An acidic protein surface poses an awkward chemical problem. Its carboxylates are already well solvated, and a binder must offer them something that repays the loss of that water. The target here was a TetR transcriptional regulator CgmR-like C-terminal domain-containing protein from Actinocatenispora rupis. Its site included a loop carrying Leu17, Glu18, Gly19 and Asp20, the helical residues Pro21, Ala22 and Tyr62, and an acidic helical patch of Asp73, Glu76, Asp77 and Glu80.

Target sequence: MDQISPRIRTTLQDYALEGDPAGIARLGTVVAAGNKPWFADEFAQTLRAGLFTAQWWGTTLYDDDWTEAQADDLDEDLREIWGAVAPGRAYPLDAPGG

Starting sequence of the 84-residue minibinder: SLAAELAEAERRVEAIADRAIERLRRRGIEITPEQKERARRFALDYLEGEGAEIPPDEPGLHPLMIKIARVMIRLRLNILRKSQ

The two are predicted to dock like this:
């Protein structure tokens, strides 16, 4: 995977724009209901591929020129989304064997 | 109802703004309650005006204030679009 898929981008923009906590919670509800059954696995794949960069995330979700100065903000957002859409599953970058 | 949806949009904008302000505070940038309220009023005045577009800049406003105003405008326009 060398690009972020359009459906990942569109779903993030529809639910998580500006880091909206209510939007992220609503995405979790949608996924739990069986809508977008592809989202959690594709999000994990995209995350493991290192494709969610600060620059992409800031531009796409915040209309803002993020740099590495927002690395912690990025990590917070990614973990919040994962917790909402894949409750009980370990965060992909927190290697379960490690 | 439309009124309930608009009230919910205001709560969502408040939560978004509070998170953004806290993130800036961690980096040593202070956004005062007055700046936050100014951004809210700017968005409301814009929505009551003739144009549908957000101005590209508002001289003298902190960039976070412009950004929060854009979020509020976007959320309220989405609610109005759905109500049709």
């Amino acid at each position: 995977m060398d690009q972020i898929s359009p459906r990942i981008r569109t779903t993030l923009q529809d639910y998580a724009l500006e880091g909206d906590p209510a939007g992220i919670a609503r995405l979790g509800t949608v996924v739990a209901a069986g809508n977008k059954p592809w989202f959690a696995d594709e999000f994990a794949q995209t995350l493991r591929a290192g494709l969610f960069t600060a620059q992409w995330w800031g531009t796409t979700l915040y209309d803002d020129d993020w740099t590495e100065a927002q690395a912690d903000d990025l990590d917070e957002d990614l973990r919040e989304i994962w917790g909402a859409v894949a409750p009980g599953r370990a965060y992909p970058l927190d290697a379960p064997g490690g | 109802s439309l009124a309930a949806e608009l009230a919910e949009a205001e709560r969502r904008v408040e939560a978004i703004a509070d998170r953004a302000i806290e993130r800036l505070r961690r980096r040593g940038i202070e956004i005062t309650p007055e700046q936050k309220e100014r951004a809210r009023r700017f968005a409301l005045d814009y929505l009551e005006g003739e144009g549908a577009e957000i101005p590209p800049d508002e001289p003298g406003l902190h960039p976070l204030m412009i950004k929060i105003a854009r979020v509020m405008i976007r959320l309220r326009l989405n609610i109005l679009r759905k109500s049709q």

All structures and effects on binding described here came from computation, with no experiment behind them.

The binder's first helix presented Arg12, Arg19, Arg23, Arg26 and Arg27 to the target's carboxylates, while its Ala15 and Ile16 rested on and beside the loop. Its third helix contributed Lys67, Val71 and Arg74. Each step introduced mutations into the running best, initially this design, and was judged against it.

The first step changed Arg12 to Glu and Lys67 to Gln, and was predicted to leave the binder far less able to bind. Arg12 had formed a salt bridge with target Asp20 and leaned on Ala22, though it lay near the like charge of target Arg26. Lys67 had paired with target Glu18 and hydrogen-bonded to the Tyr62 backbone. The variant had no reliable bound structure, plausibly because one positive charge was reversed and the other erased.

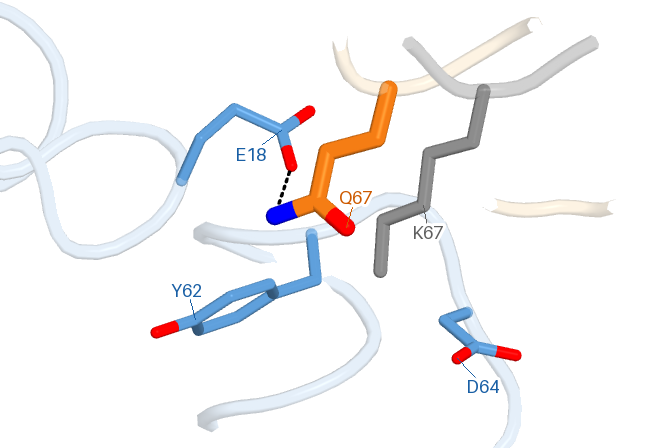
Binder Lys67 to Gln beside target Glu18, Tyr62 and Asp64, with the old side chain gray, the new one orange and target residues blue. The close-ups each come from a single predicted structure, whose polar contacts are dashed; the text counts only contacts that most of the models share.

In the second step, Arg12 to Gln and Arg70 to His, computed affinity turned out lower. Gln12 hydrogen-bonded to target Asp20 but gave up the salt bridge and the contact with Ala22, and binder Lys67 let go of the Tyr62 backbone. Position 70 made no lasting contact with either side chain. A neutral amide was probably a poorer partner for the aspartate, even though it relieved the nearby like charge.

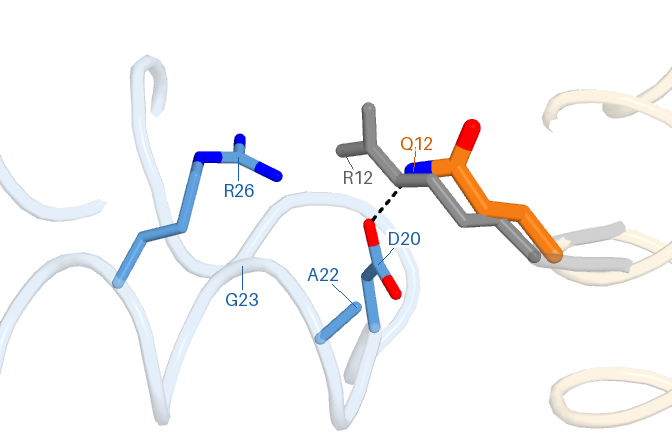
Binder Arg12 to Gln near target Asp20, Ala22 and Arg26.

With Ala15 to Pro and Arg23 to Gln in the third step, predicted affinity sank far below the running best. Arg23 had hydrogen-bonded to target Tyr62 and formed salt bridges with Asp73, Glu76 and Asp77, whereas Gln23 merely rested against Asp73. Pro15 only grazed target Pro21, which the alanine had packed against, and proline tends to distort a helix. Binder Arg19 picked up Glu76 and Asp77, but Ile16 slipped off target Glu18 and Lys67 again lost its backbone bond.

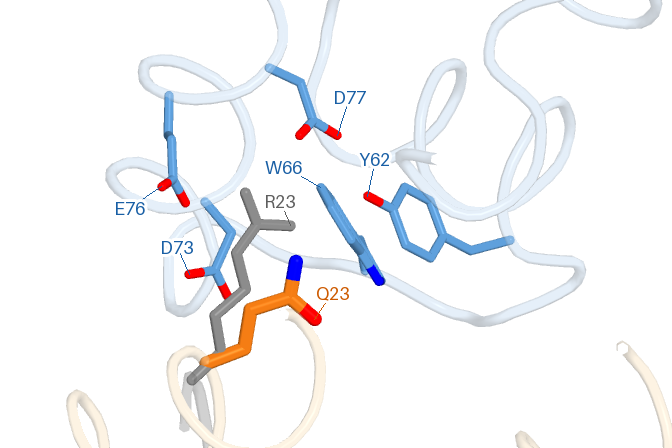
Binder Arg23 to Gln among target Tyr62, Asp73, Glu76 and Asp77.

The fourth step, Ile16 to His and Arg27 to Phe, was very harmful to modelled binding. Ile16 had lain against target Glu18 and Asp20, and Arg27 had paired with target Asp73. No trustworthy complex emerged, so the new contacts were unknown. An imidazole may have fitted the loop poorly, and a phenyl ring had no charge to offer the aspartate.

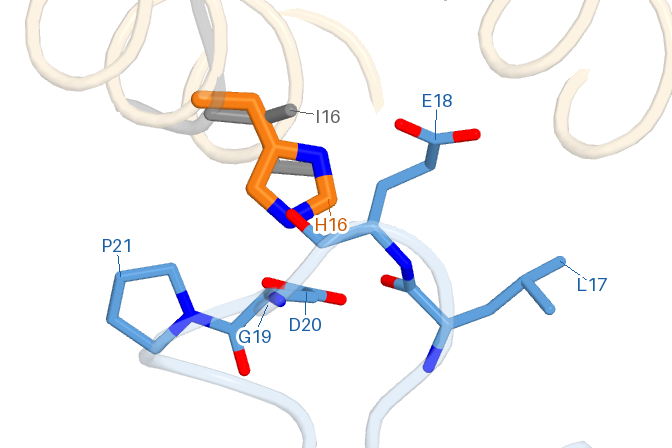
Binder Ile16 to His, overlaid on the earlier pose, beside target Glu18 and Asp20.

For Arg23 to Gln and Arg74 to Gln, the fifth step, the prediction was much worse binding. Arg74 had packed on target Leu17, a reminder that a long charged side chain can also supply nonpolar surface. Shortening it while neutralizing position 23 left the binder without a dependable placement. Gln23 had now accompanied a large predicted loss with different partners, which cast suspicion on it.

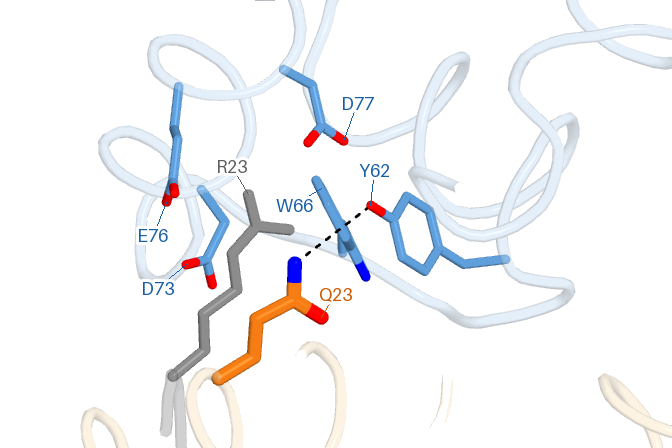
Binder Arg23 to Gln facing target Tyr62, Asp73, Glu76 and Asp77.

The variant of the sixth step, Arg19 to Ser and Val71 to Lys, was expected to be far less able to bind. Arg19 had reached both the backbone of target Gly19 and the carboxylate of Glu80, a span too long for serine. Val71 had packed on target Glu18. Lysine there might have paired with the glutamate or crowded it, but the bound arrangement was too uncertain to tell.

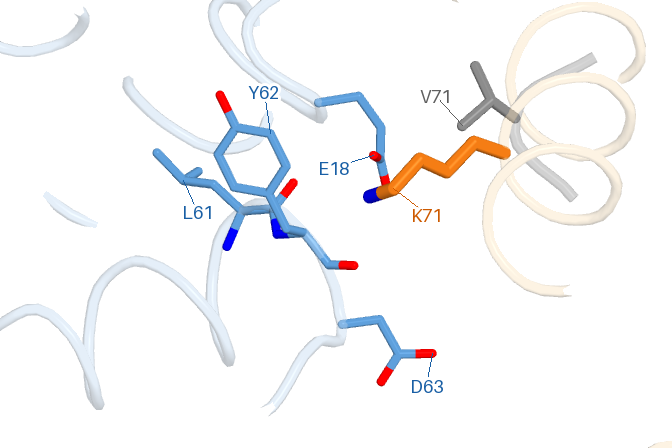
Binder Val71 to Lys, overlaid on the earlier pose, near target Glu18 and Tyr62.

Following Arg12 to Lys and Arg19 to Glu in the seventh step, predicted affinity came out much lower. Lys12 retained the charge that had served target Asp20, but Glu19 put a carboxylate where the binder had met target Glu80. Repulsion was a reasonable explanation, although no credible complex was available to show it.

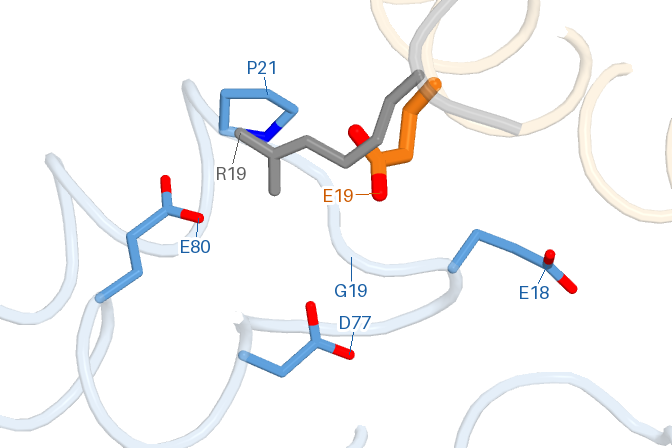
Binder Arg19 to Glu, overlaid on the earlier pose, near target Gly19, Asp77 and Glu80.

The eighth step made Arg19 to Tyr and Arg27 to Lys, and computed affinity fell well below the running best. The binder found no settled position. Tyrosine could donate a hydrogen bond but could not replace the salt bridge to target Glu80, and lysine, though positive, may have been too short for target Asp73.

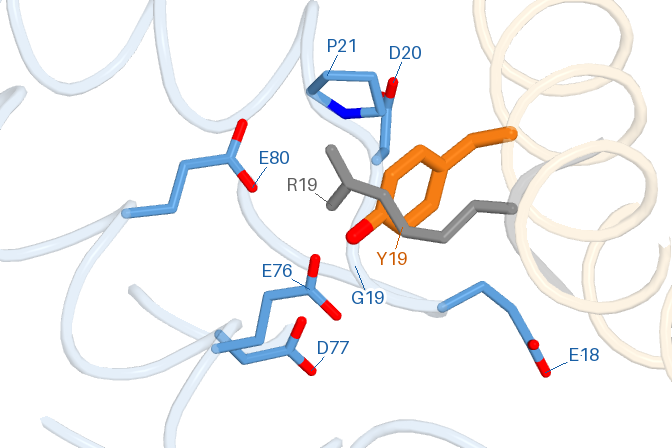
Binder Arg19 to Tyr near target Gly19, Pro21, Asp77 and Glu80.

In the ninth step, Ile16 to Arg and Arg19 to Tyr were strongly detrimental to predicted binding. The pair preserved net charge, in effect moving an arginine one turn along the helix, yet yielded no reliable complex. Placement evidently mattered: the change removed both the branched side chain lying on target Glu18 and Asp20 and the cation serving Glu80.

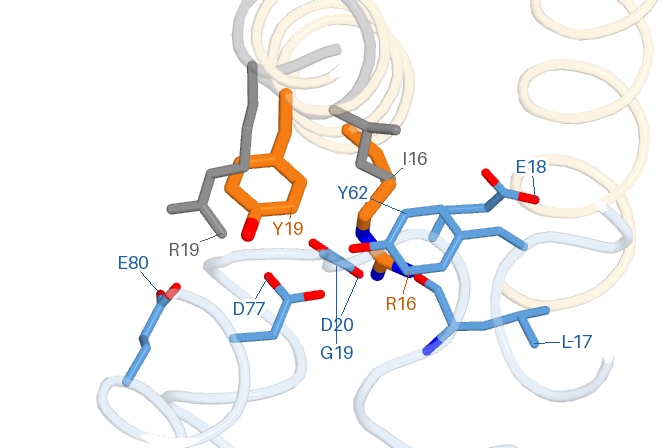
Binder Ile16 to Arg and Arg19 to Tyr, overlaid on the earlier pose, near target Glu18, Asp20 and Glu80.

The tenth step, Arg12 to Ser and Arg23 to Ser, came down to much weaker expected binding. These arginines had held opposite parts of the site, target Asp20 on one side and Tyr62 with the acidic patch on the other. Serine had neither their reach nor their charge, which probably explained why no convincing complex formed.

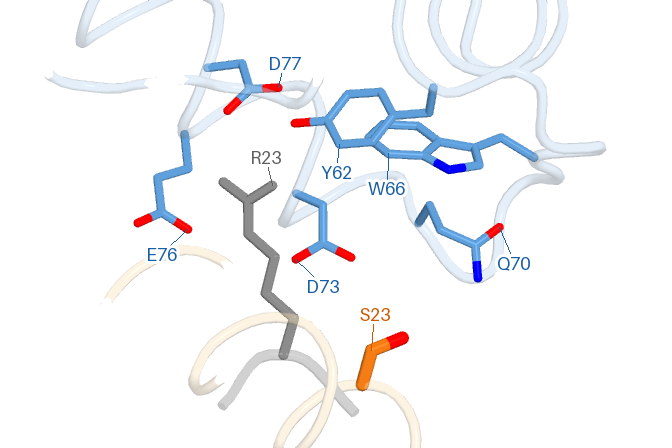
Binder Arg23 to Ser opposite target Tyr62, Asp73, Glu76 and Asp77.

The eleventh step, Arg23 to Lys and Arg27 to Glu, was thought to leave the binder much less able to bind. Its placement was unresolved. Glu27 would have faced the like charge of target Asp73. Lys23 remained positive, but its compact ammonium group may not have engaged Tyr62 and the surrounding carboxylates as the broad guanidinium had.

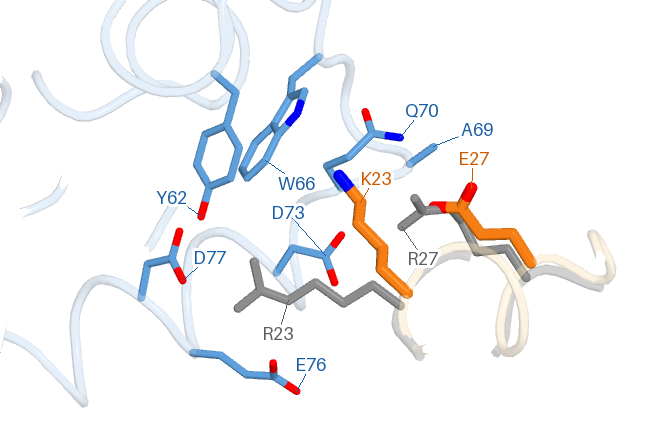
Binder Arg23 to Lys and Arg27 to Glu, overlaid on the earlier pose, near target Tyr62, Asp73, Glu76 and Asp77.

After Arg12 to Lys and Arg26 to His in the twelfth step, modelled affinity was far lower. Binder Arg26 had formed a salt bridge with target Glu76, which a shorter, mostly neutral histidine was unlikely to preserve. Lys12 may also have been an imperfect substitute at target Asp20 and Ala22. Without a dependable structure, the effects could not be separated.

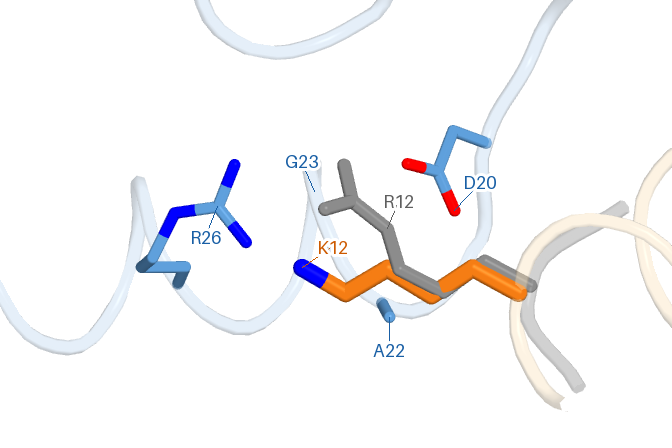
Binder Arg12 to Lys, overlaid on the earlier pose, near target Asp20, Ala22 and Arg26.

With Ala15 to Val and Arg23 to Asp, the thirteenth step, predicted affinity dropped far beneath the running best. No bound arrangement could be trusted. Asp23 would have brought negative charge to the target's acidic patch, and valine, bulkier and less suited to a helix than alanine, may have sat badly against target Pro21.

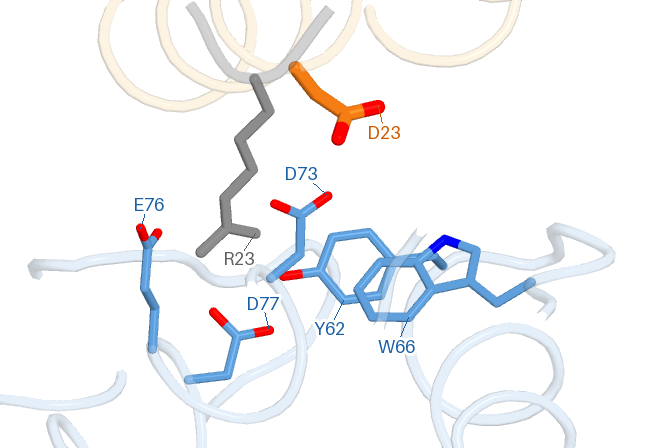
Binder Arg23 to Asp, overlaid on the earlier pose, near target Asp73, Glu76 and Asp77.

For computed binding, the fourteenth step, Arg23 to Glu and Arg27 to Tyr, was severely damaging. Both arginines had paired with target Asp73, which was now offered an acid and an uncharged ring. The lack of a well-defined complex was consistent with this patch needing positive partners.

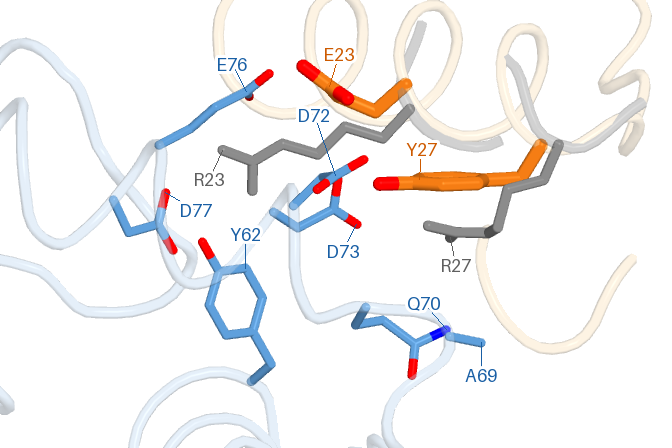
Binder Arg23 to Glu and Arg27 to Tyr, overlaid on the earlier pose, near target Tyr62, Asp73, Glu76 and Asp77.

The fifteenth step made Ala20 to Lys and Ile73 to Glu, and the forecast was better binding. Ala20 had made no consistent contact, but Lys20 reached target Glu18 and formed a salt bridge. Binder position 73 stayed clear of the target before and after. The new ion pair, added without sacrificing an old one, was the likelier cause, although neither mutation was tested alone. Both were carried forward in the new running best.

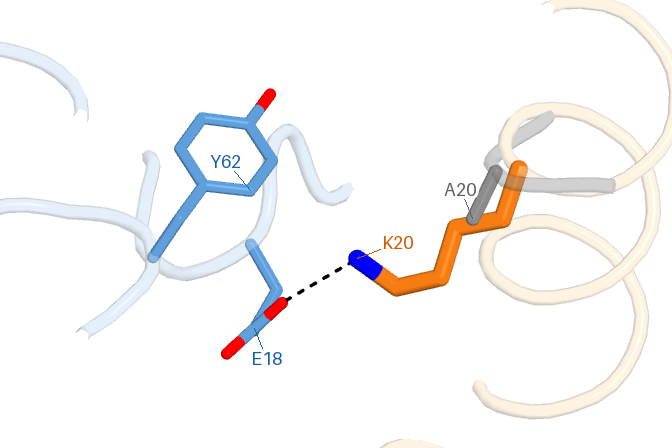
Binder Ala20 to Lys beside target Glu18 and Tyr62.

The sixteenth step, Arg19 to Lys and Val71 to Thr, was predicted to leave the binder better able to bind. Lys19 gave up the arginine's packing on target Pro21, but kept the bonds to the Gly19 backbone and Glu80 and added a salt bridge with Asp77. Binder Arg23 gained a hydrogen bond to the backbone of target Asp73, while Thr71 only brushed Glu18, where valine had packed. Set beside the serine, glutamate and tyrosine variants, this suggested that position 19 needed a long cation, though not necessarily arginine. Both mutations joined the running best.

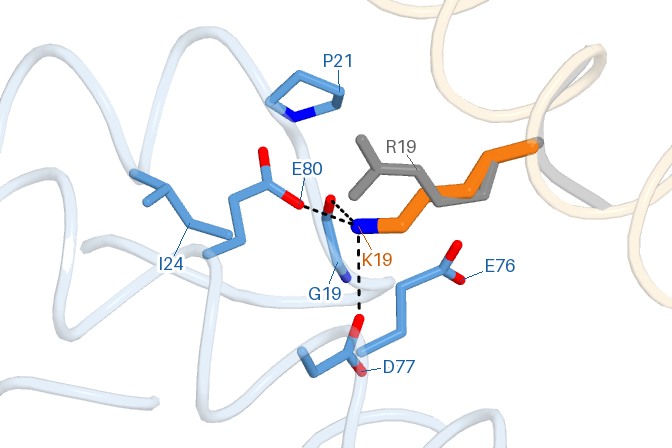
Binder Arg19 to Lys among target Gly19, Pro21, Asp77 and Glu80.

Following Ala15 to Gly and Ala52 to Val in the seventeenth step, computed affinity turned out lower. Without the methyl group, position 15 scarcely met target Pro21, and binder Arg12 shifted its packing from Ala22 to Asp20. Position 52, in a binder loop, had no regular target contact either way. Together with the proline and valine variants, this hinted that alanine offered a snug fit and a stable helix.

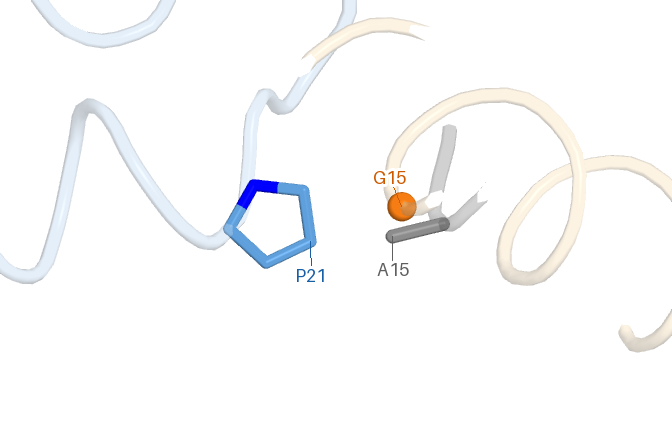
Binder Ala15 to Gly beside target Pro21.

In the eighteenth step, Ile21 to Val and Met65 to Val, predicted affinity sank far below the running best. Neither position held a steady target contact before or after. Even so, binder Lys67 lost its hold on target Glu18 and the Tyr62 backbone. Binder Thr71 now packed on and hydrogen-bonded to Glu18, and Arg81 paired with target Asp14, but these gains did not compensate. The smaller side chains may have altered the packing between the binder's helices, though the contacts alone did not establish a cause.

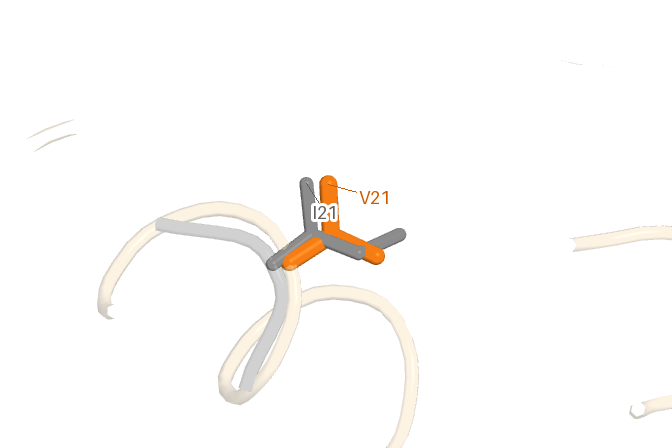
Binder Ile21 to Val, with no target residue near enough to be drawn.

The best design overall was that of the sixteenth step, combining Arg19 to Lys, Ala20 to Lys, Val71 to Thr and Ile73 to Glu. Its interface was modelled with confidence, and it was predicted to bind far better than the starting design.

Final sequence: SLAAELAEAERRVEAIADKKIERLRRRGIEITPEQKERARRFALDYLEGEGAEIPPDEPGLHPLMIKIARTMERLRLNILRKSQ

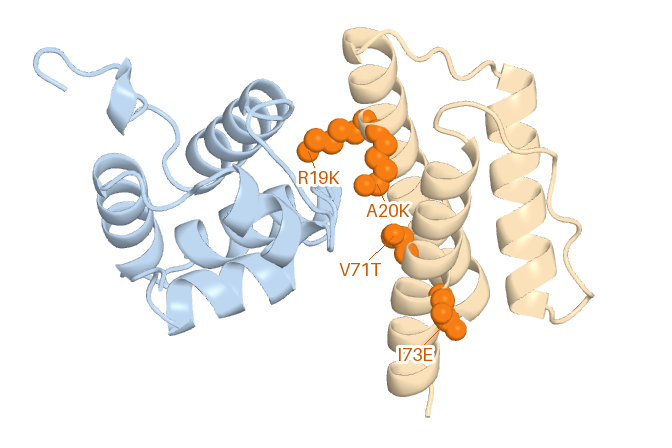
The final complex, with the target pale blue, the binder pale orange and the side chains that differ from the start as orange spheres.

The predictions favored a binder with long, positive side chains placed to meet particular target carboxylates. Arg23 was central, engaging Tyr62, Asp73, Glu76 and Asp77, supported by binder Arg26 and Arg27. Position 19 did best with lysine, linking the target's Gly19 backbone to Asp77 and Glu80. Along the target loop, the preferred partners were Arg12 for Asp20, and Lys20 and Lys67 for Glu18, with Lys67 also reaching Asp64 and the Tyr62 backbone. Close packing came from a small Ala15 on Pro21, a branched Ile16 on Glu18 and Asp20, and the long Arg74 on Leu17.

Because mutations came in pairs, these individual preferences remained inferences. Taken together, the predictions argued against acidic, short or aromatic replacements for the interface cations, against assuming that lysine could stand in for arginine everywhere, and against trimming binder Ile21 and Met65 merely because they lay away from the target.